The target was actin from rosids.

Target sequence: MDFDEKQAVVCDNGSGLVKAGFAGDDAPCVVFPSVIGWPRNKHAMIGIGQKEMYLGDEAQARRGVLRLSYPIDHGMVRDWEAMERLWQHTFEKELRVSIEERPVLLTEPPLNPKFNKEKMVEIMFEAFEIPATYVAIQAVLSLYASGRTTGKTKSYL

Starting binder sequence: RRRSEKKREKYRLMIEMNDALDALAAYYGSKDEGGEFDFEEFLEDVKEAFEEIRKKVEDEEVKEEVDEYFREVIKLLKEVAEQ

This is the structural model for those sequences.
């Protein structure tokens, strides 16, 4: 039917790790810490070109001089501005894709408040301008991966 | 100029479709005692649920956008399941 269409992105935003990759792949392409950091003391940093914030591995590597923030707690987003930056980092720096061309599958915790799901969807369309999103709990993703139309079952997460 | 009403209606419909999809996935998950998940039957039920939501849409521009969302979600589900 269509060729040249981009694979969908799958992003599992855990409280400790982000796992992201492409639909149909056996395993996530990237795994990195779900953390954002800001310098504790702007004048105590040595060197020129210090960033206003660090994400993922860079934040973890500099944790001694940063104030760390964890946008996700028990699978639920607690800081939407930080979460948007974490998503942007995932798409632009880790996956290195033009996300606006791709559908995005996101994970949510069980019993995620409806407001949180609505906010996730809103940000995906408004900030990232993606063509479609689907928000699912991990058990549902495991069901899809175990579904058989061809006889092979794989766990993405 | 206020296209935000159509945008909000589109998002509401997409969330409604997402909720229907989750309900169907939960149903199919609860009945899988046999160890097989009939993905084609699941997809057919998804298409029926999406069509029920779609037919309530009066604005043709919104309907077109909902149809695009429908196609992209079906494609996404097939991609996730093919592994």
């Amino acid at each position: 039917m269509d060729f040249d269409e981009k694979q969908a992105v799958v992003c599992d935003n855990g409280s400790g790790l982000v796992k992201a990759g492409f639909a149909g792949d056996d395993a996530p392409c990237v795994v990195f810490p779900s953390v954002i950091g800001w310098p504790r003391n702007k004048h105590a940093m040595i060197g020129i070109g210090q960033k206003e914030m660090y994400l993922g591995d860079e934040a973890q590597a500099r944790r001694g001089v940063l104030r760390l923030s964890y946008p996700i707690d028990h699978g639920m987003v607690r800081d939407w501005e930080a979460m948007e930056r974490l998503w942007q980092h995932t798409f632009e720096k880790e996956l290195r894709v033009s996300i606006e061309e791709r559908p995005v599958l996101l994970t949510e915790p069980p019993l995620n408040p409806k407001f949180n799901k609505e906010k996730m969807v809103e940000i995906m369309f408004e900030a990232f301008e993606i063509p479609a999103t689907y928000v699912a709990i991990q058990a549902v993703l495991s069901l899809y991966a175990s579904g058989r139309t061809t006889g092979k079952t794989k766990s993405y997460l | 100029r206020r296209r935000s009403e159509k945008k909000r209606e589109k998002y509401r419909l997409m969330i409604e479709m997402n909720d229907a999809l989750d309900a169907l996935a939960a149903y199919y998950g609860s009945k899988d005692e046999g160890g097989e998940f009939d993905f084609e039957e699941f997809l057919e039920d998804v298409k029926e649920a999406f069509e029920e939501i779609r037919k309530k849409v009066e604005d043709e521009e919104v309907k077109e956008e909902v149809d695009e969302y429908f196609r992209e979600v079906i494609k996404l589900l097939k991609e996730v399941a093919e592994q």

All structures, gains, losses and neutral results described here were computed, not measured.

The first design, K7L/E79I, underperformed in silico against the starting binder, which served as the template (the best design so far, on which changes were made). In binder helix 1, K7 had formed a salt bridge with target E126, and in helix 3, E79 had hydrogen-bonded to the backbone of target A8. Aliphatic side chains can make neither interaction, a plausible cause, although the variant could not be placed reliably on actin.

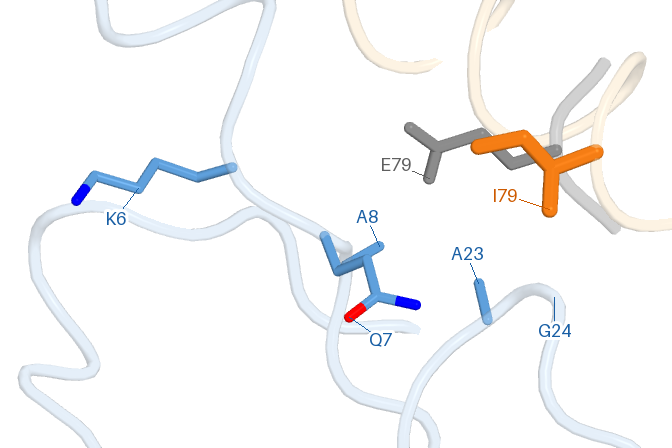
Binder change E79I, with the old side chain in gray, the new one in orange and target K6, Q7, A8, A23 and G24 in blue. These views use one predicted model apiece and draw its polar contacts as dashes; the discussion ignores those that don't recur across predictions.

F39P gave a predicted loss. Binder F39, in helix 2, had made no consistent contact with actin, and the variant's binding mode was uncertain. Proline lacks a backbone amide hydrogen and may have disturbed the helix.

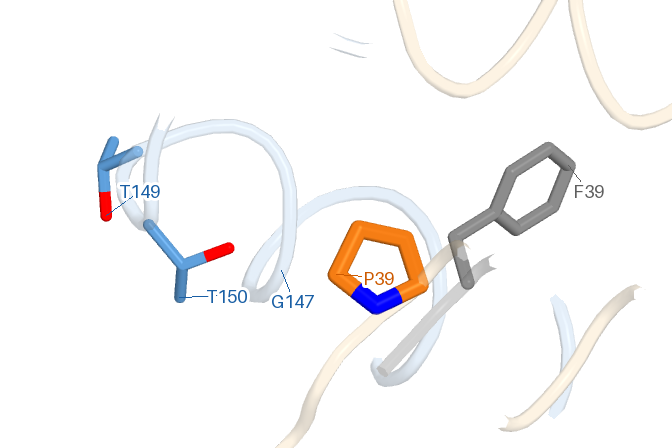
Binder change F39P, shown with target G147, T149 and T150.

E79Q/A81M outperformed the template in silico and replaced it. In binder helix 3, Q79 kept the hydrogen bond to the backbone of target A8, added one to that of K6 and lay against Q7. Binder M81 rested on target Y144, which alanine had only grazed. Elsewhere, binder K7 and Y11 gained packing with target E126 and E122, respectively, while binder F37 left target Y144. An amide able to donate hydrogen bonds and a longer nonpolar side chain may both have helped, but were not tested separately.

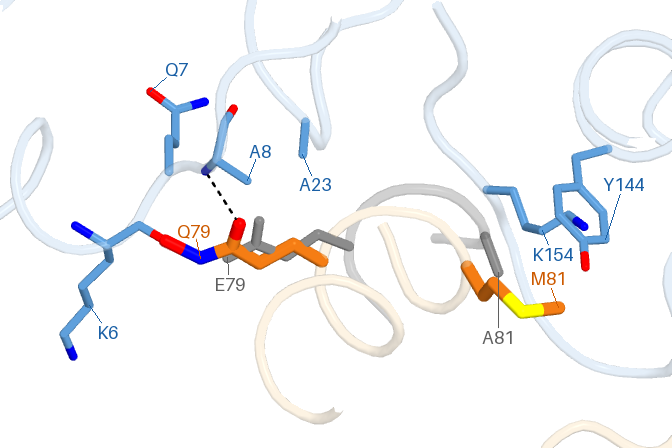
Binder changes E79Q/A81M, shown with target K6, Q7, A8 and Y144.

With F37Y/L76F, the result was a predicted loss. Binder loop residue 37 exchanged target T149 for L157. In helix 3, L76 had contacted target A8, P103 and L105, whereas F76 met A23, L105 and Y134. The binder shifted, and its Q79 lost contact with target Q7, suggesting that at least one of the larger side chains fitted poorly.

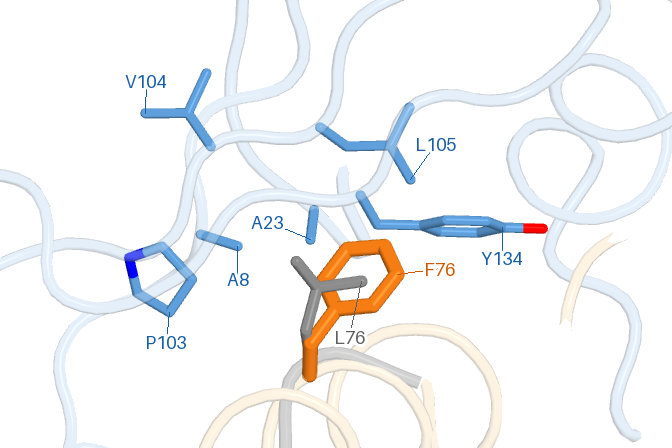
Binder change L76F, shown with target A8, A23, P103, L105 and Y134.

N18A/L76F produced a large predicted loss, and no dependable model of the complex. In binder helix 1, N18 had lain against target Y134 and V135 and hydrogen-bonded to the V135 backbone, which an alanine side chain cannot do. Losing this bond to a target strand may have compounded any crowding by binder F76.

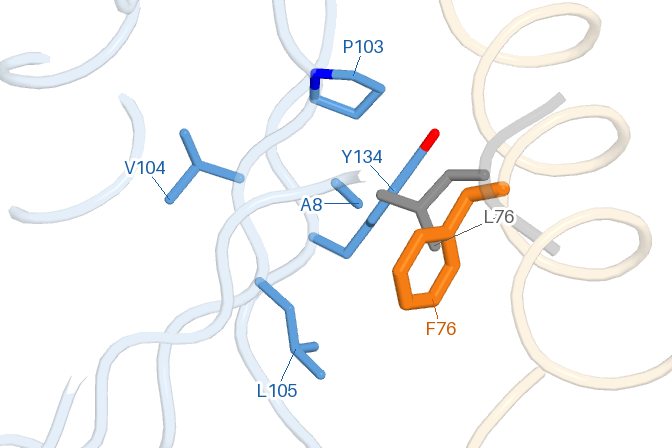
Binder change L76F, shown with target A8, P103, V104, L105 and Y134.

Y11S underperformed in silico. In binder helix 1, Y11 had covered target E122, F125 and E126 and hydrogen-bonded to E126. Serine scarcely reached E126, and binder E72 also lost contact with target P103. A hydroxyl alone apparently could not substitute for a ring spanning the face of this target helix.

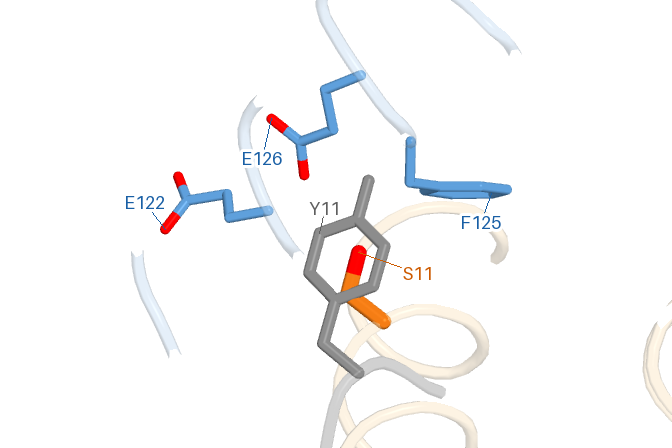
Binder change Y11S, shown with target E122, F125 and E126.

For M14I/V80D, the predicted loss was large. Binder M14, in helix 1, had rested against target F125, and V80, in helix 3, had lightly touched target A23 and L105. The variant had no reliable placement. A carboxylate beside nonpolar residues, a shorter and branched side chain at position 14, or both could have been responsible.

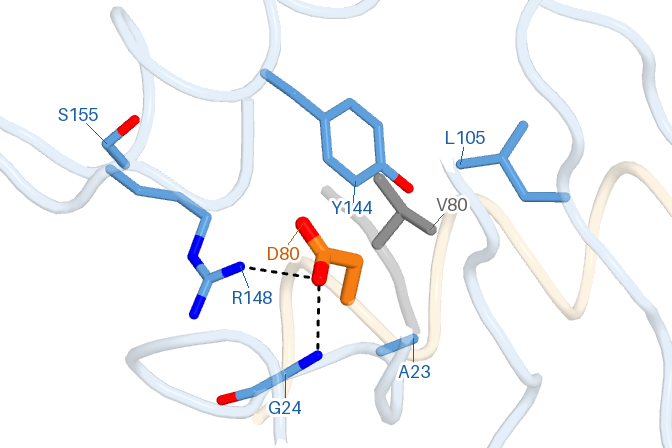
Binder change V80D, shown with target A23, G24, L105 and Y144.

E72D/Q83K led to a predicted loss. In binder helix 3, E72 had reached target P103, P131 and A132, but the shorter aspartate retained only A132. At the binder's C terminus, lysine lost the faint contacts of Q83 with target G24, T153 and K154. These losses may have outweighed new contacts of binder D22 with target I137 and binder Y69 with target A132.

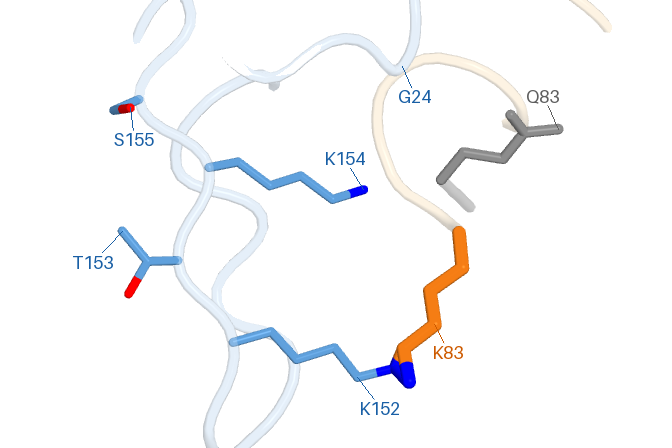
Binder change Q83K, shown with target G24, T153 and K154.

D22Y/E72L underperformed by a wide margin in silico. Binder D22, in helix 1, had formed a salt bridge with target K117 and a hydrogen bond with Y134, while lying near the like-charged E108. Tyrosine may have been too bulky there, but the complex was too uncertain to interpret, and the replacement of binder E72 could also have contributed.

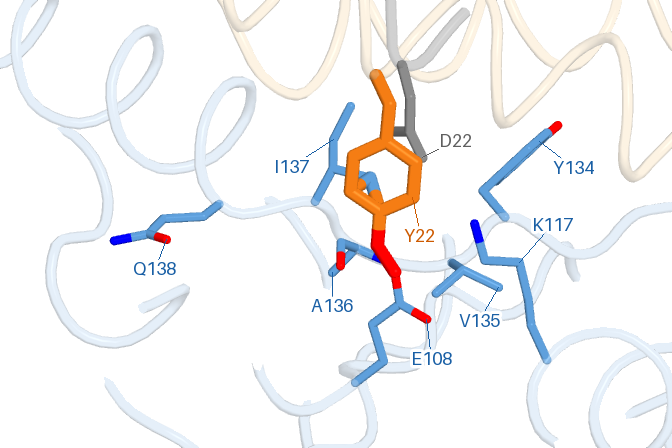
Binder change D22Y, shown with target E108, K117 and Y134.

D32Q/L76E brought a large predicted loss and left the binder's position unresolved. Binder D32, in helix 1, had only brushed target R148, whereas L76 had occupied the nonpolar patch formed by target A8, P103 and L105. The cost of burying a charge there seemed the likelier cause, though neither change was isolated.

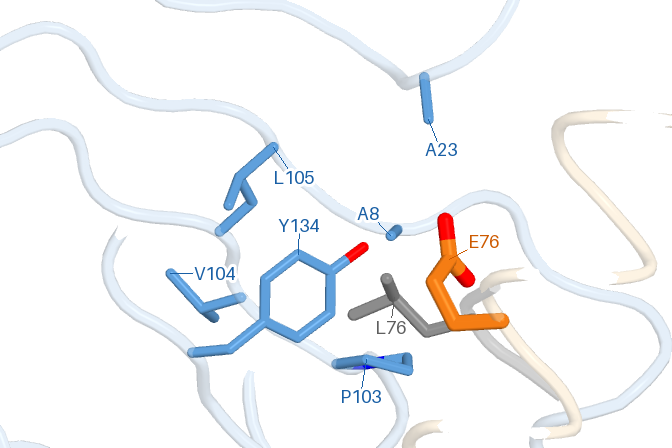
Binder change L76E, shown with target A8, P103 and L105.

M81E fell below the template in silico. The contact between binder M81 and target Y144 disappeared, and glutamate made only marginal contact with target R148, without a salt bridge. This suggested that the position was better served by nonpolar packing against the aromatic ring.

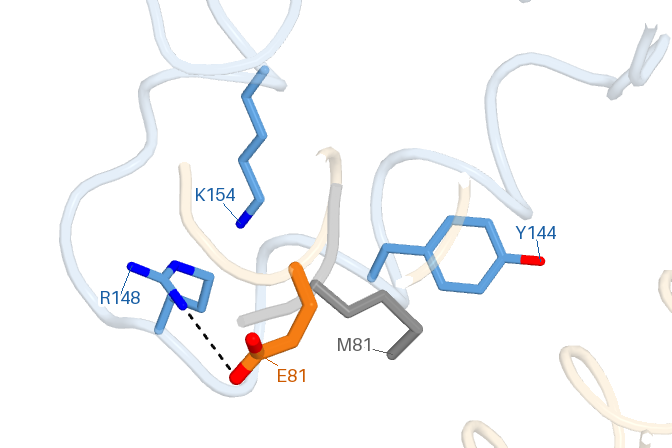
Binder change M81E, shown with target Y144, R148 and K154.

D22S/G29N resulted in a predicted loss. Binder S22 kept the hydrogen bond to target Y134 but shed both the repulsion from E108 and the salt bridge with K117. In helix 1, N29 skimmed target L143 much as glycine had. The binder moved, its Y11 gaining target V121 and its E72 losing target P103. Removing the charge at position 22 was therefore not sufficient, at least alongside G29N.

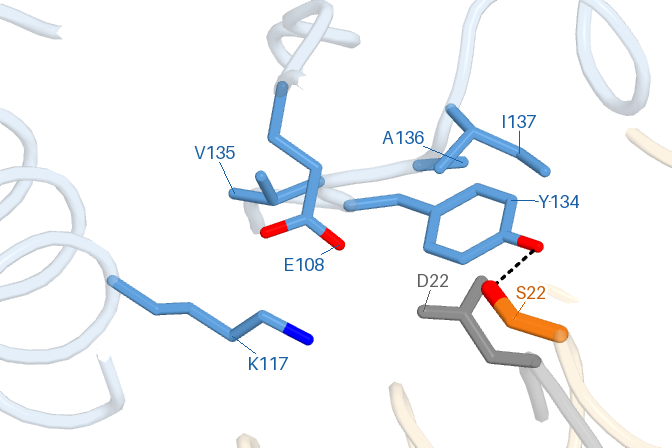
Binder change D22S, shown with target E108, K117 and Y134.

D22N resulted in a large predicted gain and became the template. Like serine, binder N22 kept the hydrogen bond to target Y134 while giving up the charge interactions with E108 and K117. It also nestled against target Y134 and I137 and hydrogen-bonded to the backbone of V135. The benefit probably came from combining relief of repulsion with an amide able to reach and pair with the target strand.

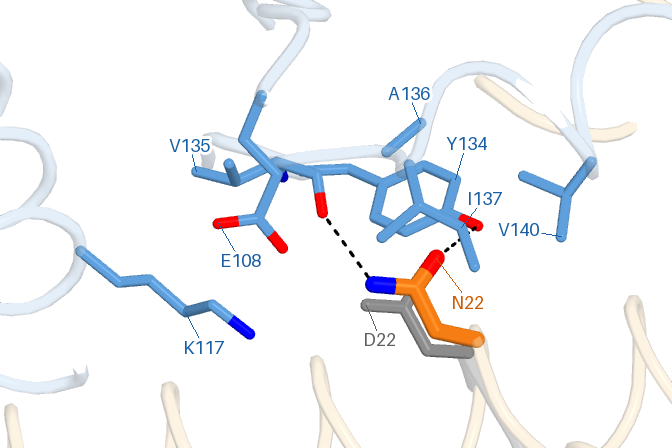
Binder change D22N, shown with target E108, K117, Y134, V135 and I137.

I15R strongly underperformed in silico. In binder helix 1, I15 had leaned on target E118. Arginine formed a salt bridge with E118, but also pressed against target K114 and K117, with its charge close to that of K114. Binder M14, Y69 and V80 gained contacts, while F37, L76 and L77 lost theirs with target G147, A8 and Y144, respectively. Repulsion and these distant losses may have outweighed the new ion pair.

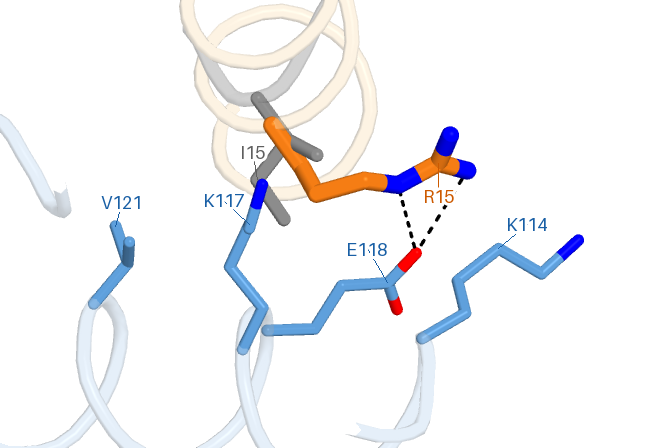
Binder change I15R, shown with target K114, K117, E118 and V121.

G29A/V80L yielded a predicted gain, and both changes were carried into the template. Binder V80 had by then contacted target Y144, and leucine extended this to A23 and L105. Binder A29, like glycine, hardly engaged target L143. Fuller packing of the nonpolar surface was the visible difference, although alanine may also have stabilized helix 1.

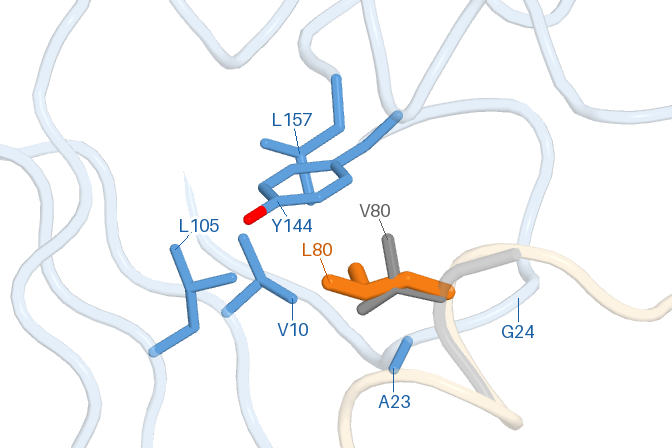
Binder change V80L, shown with target A23, L105 and Y144.

E52K/Y69N was essentially neutral in silico and was not retained. Binder position 52, in helix 2, had no persistent target contact with either side chain. In helix 3, N69 preserved the contact of Y69 with target A132 and its hydrogen bond to the T133 backbone, suggesting that the ring was dispensable. Contacts gained by binder F37, V73 and Q79 were accompanied by losses at E72 and L76.

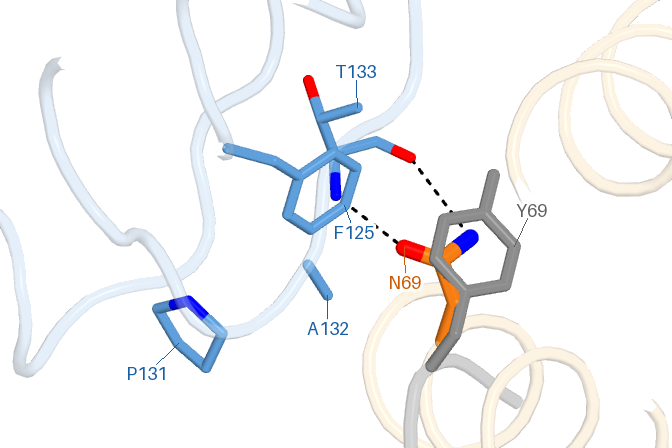
Binder change Y69N, shown with target F125, P131, A132 and T133.

The best design overall was D22N/G29A/E79Q/V80L/A81M, which showed a large predicted gain over the starting binder and a confidently modelled interface.

Final binder sequence: RRRSEKKREKYRLMIEMNDALNALAAYYASKDEGGEFDFEEFLEDVKEAFEEIRKKVEDEEVKEEVDEYFREVIKLLKQLMEQ

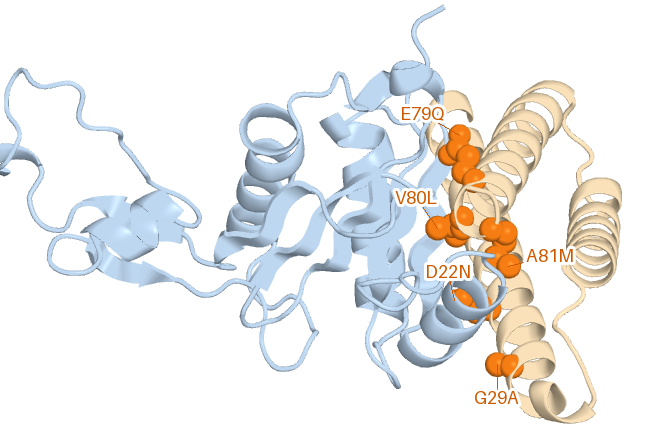
The final complex, with actin in pale blue, the binder in pale orange and side chains that differ from the start as orange spheres.

Taken together, the predictions favored a binder that offered neutral amides to the exposed backbone of actin and nonpolar side chains to the surfaces alongside it. The amides were binder N18 and N22, which bonded to the target strand around V135, and Q79, which bonded to target K6 and A8. Asparagine at position 22 had the clearest support. Against the target helix spanning E118 to E126, the models favored a large aromatic residue at binder position 11 and an aliphatic one at 15. Binder M14 covered target F125, and binder K7 and D19 formed flanking salt bridges with target E126 and K117. In binder helix 3, leucine at 76 and 80 suited the patch around target L105, while L77, L80 and M81 gathered around target Y144.

The predictions disfavored a small residue at binder position 11, arginine at 15 and glutamate at 81, as well as proline at 39, despite that position's lack of stable contact. With less certainty, because the changes came in pairs, they also argued against acidic residues at 76 or 80, aromatic bulk at 22 or 76, and removal of the polar groups at 7, 18 and 79.